Substitutions in a minibinder against 5-keto-2-deoxygluconokinase

The target was a bacterial 5-keto-2-deoxygluconokinase, represented by a sequence that may cover only one domain. The site comprised a largely hydrophobic β-strand, the start of a helix and several nearby loops.

Target sequence: MNAAVKRLDVICIGRVAVDLYAQQIGSRLEDVASFAKYLGGSSGNVAFGTAIQGLKSAMLARVGDEHNGRFLRETLNRAGVDTEYLITDKSRLTALVMLGIKDQETFPLIFYRDNCADMALNA

Starting minibinder, 86 residues: SELFIVLDMDGMVIPLRIDDKGNITVDIDPKVMEAHKERVLKIIEQGILILANSEFLKRRGITITASKDKNGEVSVSMEVDPEKNQ

A model of the two together, with the target as the first chain:
Amino acid sequence: MNAAVKRLDVICIGRVAVDLYAQQIGSRLEDVASFAKYLGGSSGNVAFGTAIQGLKSAMLARVGDEHNGRFLRETLNRAGVDTEYLITDKSRLTALVMLGIKDQETFPLIFYRDNCADMALNA
Amino acid sequence: SELFIVLDMDGMVIPLRIDDKGNITVDIDPKVMEAHKERVLKIIEQGILILANSEFLKRRGITITASKDKNGEVSVSMEVDPEKNQ
């Protein structure tokens, strides 16, 4: 008796992206000089968080064949998320979001999601 | 027990649960459901079809079957093979 038992508690389907958070808070996004890199996407973060809490989570999505796609896969894998169906799309880039904090009510966003991998998900 | 599903599609995030009898519970704000009913239902139908055709689930012993009757009503069942989904 030596086979690992694998259950599945949560399946997330859809968007996973890289979020770049401006490190100069209070600056216009035009003036920001550095960014911190994080896992983004609502479903991607749910998969991450549920896995960290001990649930068996999987992510069904697409990422690009480049450094950001590998970053997302590795980040999810380290949390324990099943990424067998996180597909690497060789023809599209990973989605990217740049975020700033200008003031307490102003949070500028730029979406680099035109024709990106996570929008290509289908059956 | 239950399988938790999060659909992040078409600009909406829709959490739902499917129990072992195939009952679906959609966990979104009723005001959002009322305002966007057709869009929400289309996303759910798409997600269920993705799951029903998914080799990922079949390899883990989870079979989701979906069908539409003559009135357009969708029924869903979920079967779990405990030897594969251990």
């Amino acid at each position: 008796m030596n086979a690992a038992v694998k259950r599945l508690d949560v399946i997330c389907i859809g968007r996973v992206a890289v979020d770049l958070y401006a490190q100069q808070i209070g600056s216009r996004l035009e003036d920001v000089a550095s960014f911190a890199k994080y896992l983004g996407g609502s479903s991607g973060n749910v998969a991450f968080g549920t896995a960290i809490q001990g649930l068996k989570s999987a992510m069904l999505a697409r990422v690009g064949d480049e450094h950001n796609g590998r970053f997302l896969r590795e980040t999810l894998n380290r949390a324990g998320v099943d990424t067998e169906y996180l597909i690497t799309d060789k023809s599209r880039l990973t989605a990217l979001v740049m975020l700033g904090i200008k003031d307490q009510e102003t949070f500028p966003l730029i979406f680099y999601r035109d024709n990106c991998a996570d929008m290509a998900l289908n059956a | 027990s239950e399988l938790f599903i999060v659909l992040d599609m078409d600009g909406m995030v829709i959490p739902l649960r499917i129990d072992d009898k195939g009952n679906i519970t959609v966990d979104i704000d009723p005001k959002v459901m009322e305002a966007h009913k057709e869009r929400v239902l289309k996303i759910i139908e798409q997600g269920i079809l993705i799951l029903a055709n998914s080799e990922f689930l079949k390899r883990r012993g989870i079979t989701i079957t979906a069908s539409k009757d003559k009135n357009g009503e969708v029924s869903v069942s979920m079967e779990v093979d405990p030897e594969k989904n251990q």

All structures and outcomes described here were computed, and no affinity was measured.

In the starting model, the binder's first strand paired with target D9, I11 and I13 through the backbones of F4, V6 and D8. Binder I50 and L51, in the first helix, lay against target I13, while the second helix met target D82, E84 and Y85. Each round made substitutions in the best binder so far, the baseline, and was judged against it.

1. F4→Y/D8→G, both in the first strand, decreased predicted affinity. Binder D8 had hydrogen-bonded to the side chain and backbone of target S43. Glycine gave up these bonds, although it added a backbone bond to target R15. Binder Y4 still rested on target V10 but no longer paired with D9. Removing the carboxylate was a plausible cause, though the two substitutions were not separated.

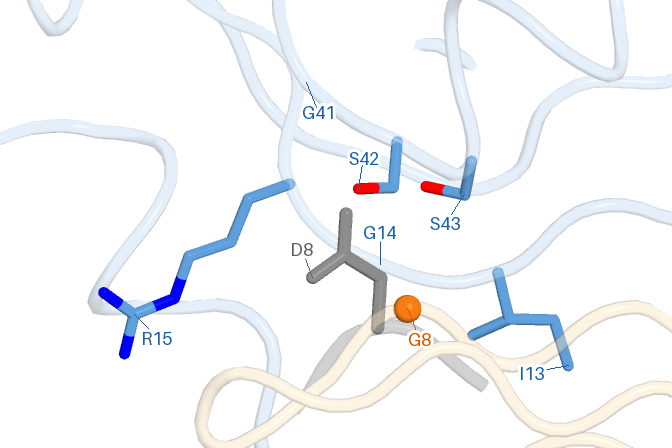
Binder D8→G, with the old side chain in gray, the new residue in orange and target residues, including I13, R15 and S43, in blue. In every panel, a dashed line is a polar contact in that particular model; a bond that most other predictions lack is treated as absent in the text.

2. D8→E was predicted to be neutral. The longer acid preserved the hydrogen bonds to target I13 and S43 and also reached the backbone of S42. A carboxylate suits the exposed backbone amides at the start of a helix, which may explain why either acid served. The baseline retained aspartate.

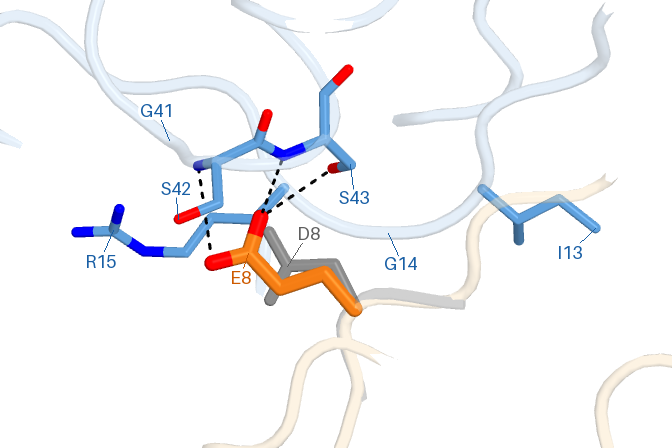
Binder D8→E beside target R15, S42 and S43.

3. L7→Y/D8→H produced a large predicted loss. Binder Y7 lay on target I13 as leucine had, and binder H8 kept the hydrogen bonds to target S43 while adding contacts with G41 and S42. Elsewhere, binder I62 left target L8, but the contacts did not account for a loss of this size.

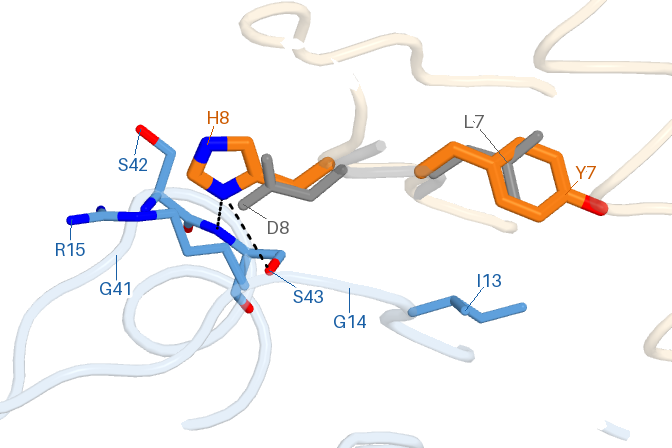
Binder L7→Y/D8→H with target I13, R15 and G41 to S43.

4. I5→E/K84→D was predicted to impair binding severely. Binder I5, in the first strand, had only grazed target I11, and the loop residue K84 had been similarly marginal to target K6. The variant could not be placed reliably on the target. A charge beside the hydrophobic strand pairing may have been costly, but either substitution could have contributed.

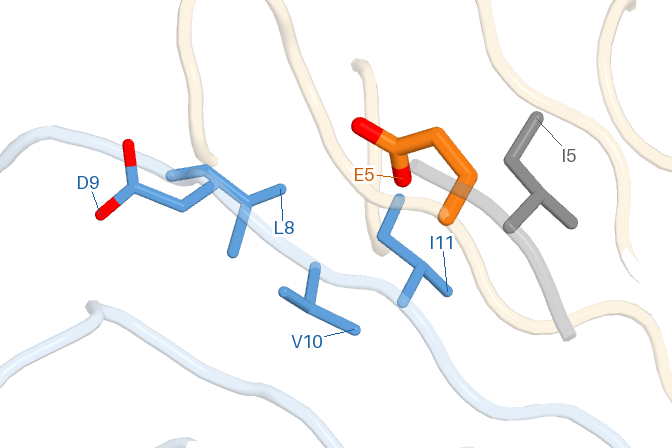
Binder I5→E, superimposed on the baseline pose, near target L8 to I11.

5. With L7→H/D8→N, predicted affinity fell sharply. No dependable binding arrangement emerged, so new contacts could not be assigned. The pair replaced the aliphatic side chain covering target I13 with a polar ring and removed the charge beside target S43, possibly weakening two adjacent anchors at once.

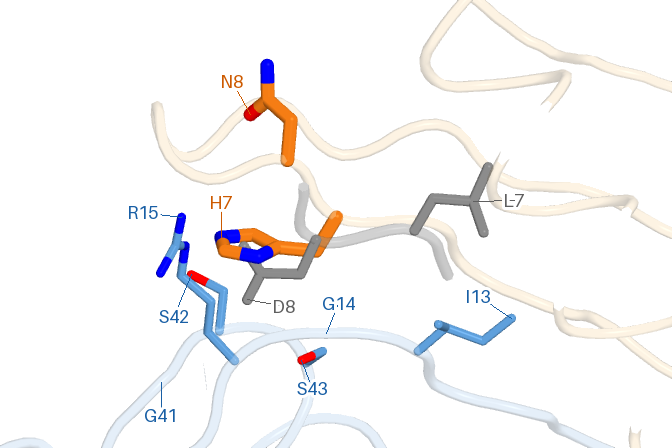
Binder L7→H/D8→N, overlaid on the baseline pose, with target I13, R15 and S43.

6. S1→T/I62→L left predicted affinity essentially unchanged and was not adopted. At the binder's N terminus, threonine brushed target R7, where serine had had no stable partner. In its fourth strand, leucine lost the contact that I62 had made with target L8, suggesting that this contact was dispensable.

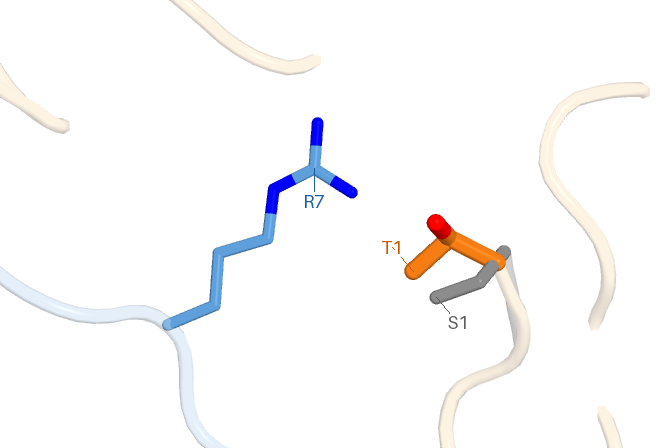
Binder S1→T near target R7.

7. E55→R, in the second helix, made no appreciable difference to predicted binding. Both side chains only skimmed target Y85, consistent with a peripheral position that tolerated charge reversal. The starting design remained the baseline.

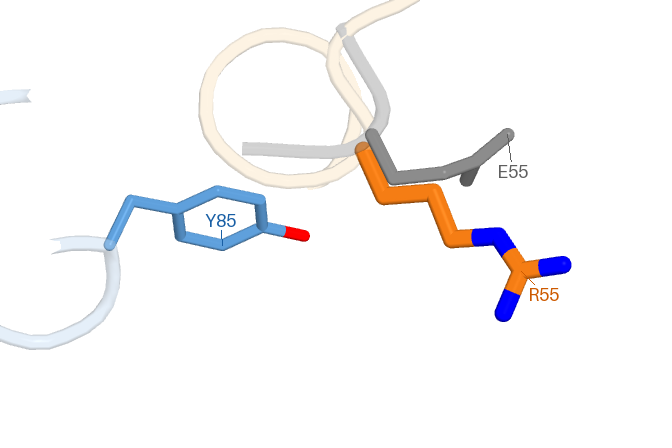
Binder E55→R near target Y85.

8. F56→K/N85→D increased predicted affinity and became the baseline. In the second helix, binder F56 had contacted target L8, A58, L60, D82 and Y85. Lysine kept Y85 and hydrogen-bonded to the backbone of target E84, while binder L57 also settled against Y85. Binder R59 and R60 lost their salt bridges to E84, and binder residue 85, in a loop, stayed at the fringe of the target's N-terminal segment. Lysine near target acids and aspartate near target K6 and R7 may have improved charge complementarity, but neither substitution was tested alone.

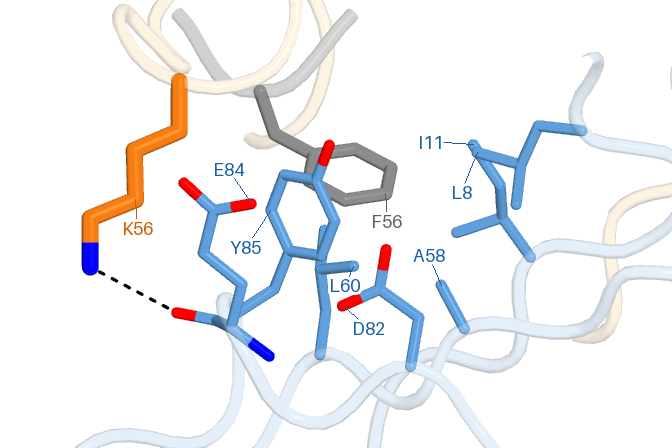
Binder F56→K among target L8, L60, D82, E84 and Y85.

9. D8→S/D85→E was predicted to be deleterious. Serine still bonded to the backbones of target I13 and S43, but lacked aspartate's bonds to the S42 backbone and the S43 side chain. Binder E85 made only glancing contact with target R7, so the reduced bonding at binder position 8 seemed the likelier cause.

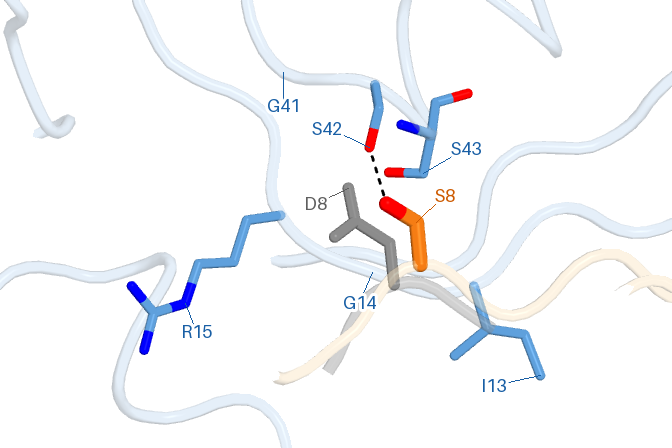
Binder D8→S beside target I13, S42 and S43.

10. I5→V/V74→L gave a predicted gain and was carried forward. Binder V5 sat against target I11, which isoleucine had touched only lightly, and binder I50 gained contact with target L60. Position 74, in the binder's fifth strand, had no persistent target contact with either side chain. The smaller β-branched residue may have let the paired strands fit more closely, although an effect of L74 on the binder's fold was also possible.

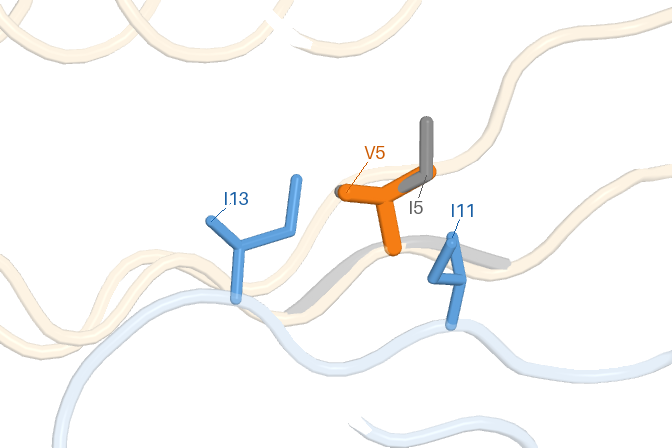
Binder I5→V with target I11 and I13.

11. V6→L/L7→E greatly decreased predicted affinity. Binder V6 had formed backbone hydrogen bonds with target I11 and I13 and had lain against C12, whereas leucine merely contacted I13. The binder shifted, so that its L3 paired with target I11 and its E7 bonded to target I13, S42 and S43, much as D8 had. This suggested that the strand had slipped by one residue, perhaps because the new carboxylate was drawn to the serines.

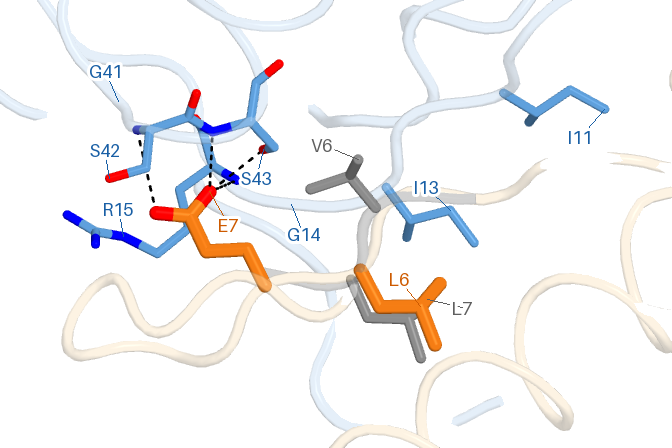
Binder V6→L/L7→E with target I11, I13, R15, S42 and S43.

12. K56→V was predicted to improve binding and entered the baseline. Valine gave up lysine's hydrogen bond to the backbone of target E84 but stayed in contact with E84 and Y85. Binder R60 moved off target L8 and recovered its salt bridge with E84. A compact nonpolar side chain may have covered Y85 while leaving the acid accessible to the arginine.

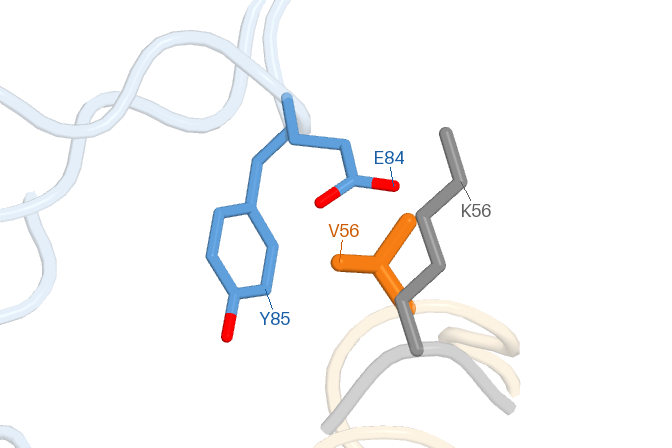
Binder K56→V against target E84 and Y85.

13. A large predicted loss followed L7→Y/V56→M. Tyrosine remained on target I13, and methionine contacted target Y85 but no longer E84. Binder I50 also lost target L60 and L121, suggesting that one or both bulkier residues had disturbed the seating of the first helix.

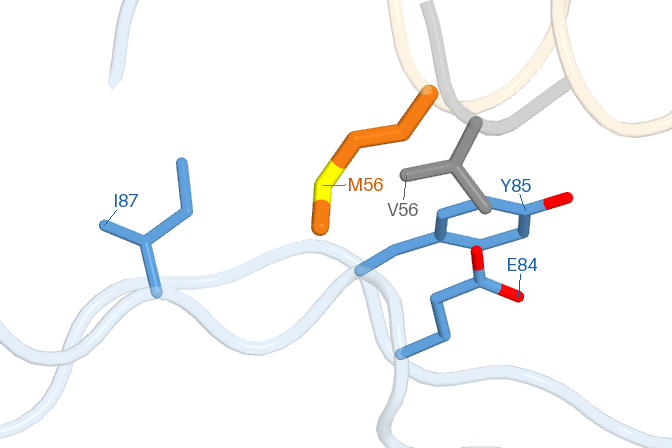
Binder V56→M with target E84, Y85 and I87.

14. F4→Y alone was neutral in the prediction and was not retained. Tyrosine reproduced phenylalanine's backbone bonds to target D9 and I11 and its contact with V10. Tolerance of the added hydroxyl pointed to D8→G as the main liability in round 1, although the baseline had since changed.

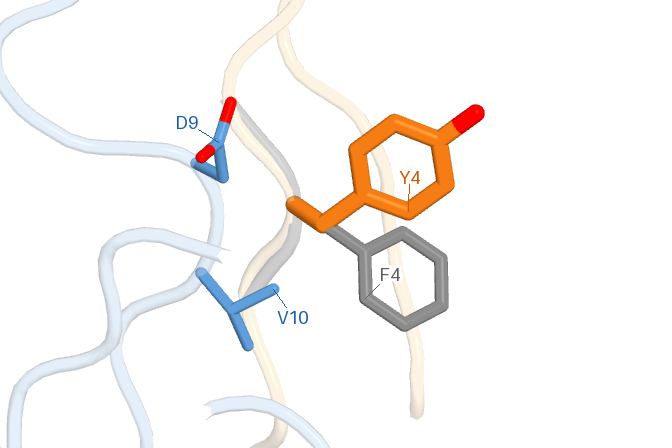
Binder F4→Y beside target D9 and V10.

15. L7→Y by itself was predicted to be strongly deleterious. Leucine had covered target I13, whereas the variant yielded no trustworthy model of the complex. Tyrosine could therefore have sufficed for the losses in rounds 3 and 13. Its large, polar-tipped ring probably fitted poorly here, even though it had reached I13 in those models.

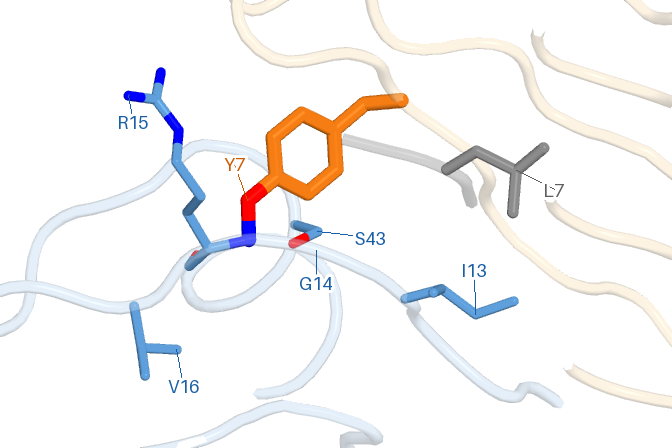
Binder L7→Y near target I13, G14, R15 and V16.

16. V56→L lowered predicted affinity. Like methionine, leucine kept target Y85 but lost E84, and binder I50 again parted from target L60 and L121. Binder D8 also lost its backbone bond to target R15, and new contacts elsewhere evidently did not compensate. The longer side chain may have tilted the binder slightly.

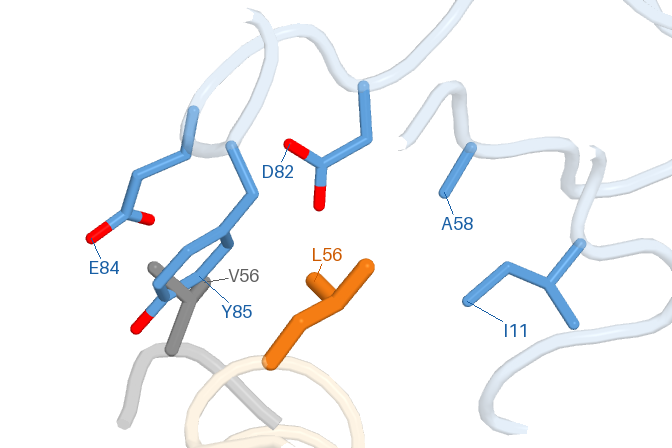
Binder V56→L with target D82, E84 and Y85.

17. S1→I/D8→S was predicted to impair binding. Binder I1 gained a contact with target V5, and binder E2 formed backbone bonds with target A3 and V5, but binder F4 no longer paired with target D9. Binder S8 bonded to target I13 and S42 while losing aspartate's hydrogen bonds to R15 and S43. As in round 9, serine appeared to be an incomplete replacement for the carboxylate, though it was never tested alone.

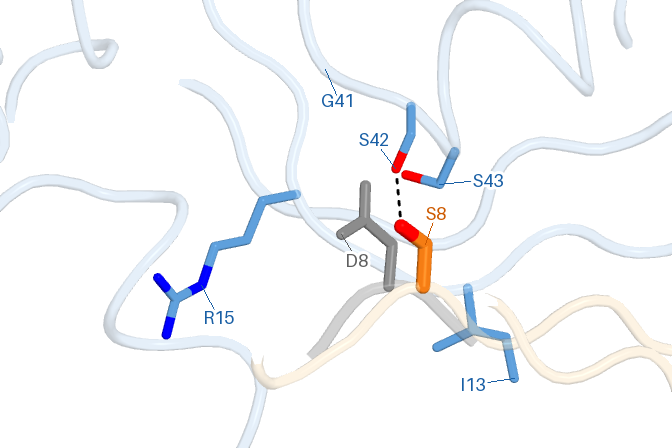
Binder D8→S with target R15, S42 and S43.

The best design was the baseline established in round 12. It carried I5→V/F56→V/V74→L/N85→D relative to the start, with a large predicted gain in affinity and a confidently modelled interface.

Final sequence: SELFVVLDMDGMVIPLRIDDKGNITVDIDPKVMEAHKERVLKIIEQGILILANSEVLKRRGITITASKDKNGELSVSMEVDPEKDQ

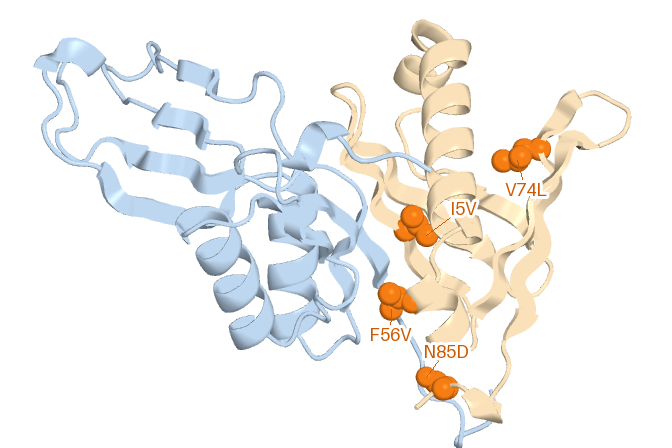
The final complex, with the target in pale blue, the binder in pale orange and the side chains that differ from the start as orange spheres.

Overall, the predictions favored a binder strand paired in register with target D9, I11, I13 and R15 through binder positions 4, 6 and 8. Along this strand, they supported phenylalanine or tyrosine at 4, valine at 5 (introduced together with L74), the original valine at 6 and leucine at 7. Position 8 was best served by an acid, either aspartate or glutamate, facing target S42 and S43. Nonpolar binder L3, I50 and L51, which were never varied, completed the cover over target I11 and I13. In the second helix, compact valine at 56 was preferred to lysine or leucine against target Y85, with binder R59 and R60 forming salt bridges to the target's D82 and E84 patch. The predictions argued most clearly against tyrosine at binder position 7. On the evidence of paired substitutions, they also disfavored polar or charged residues there, glutamate at 5, and removal of the acid at 8.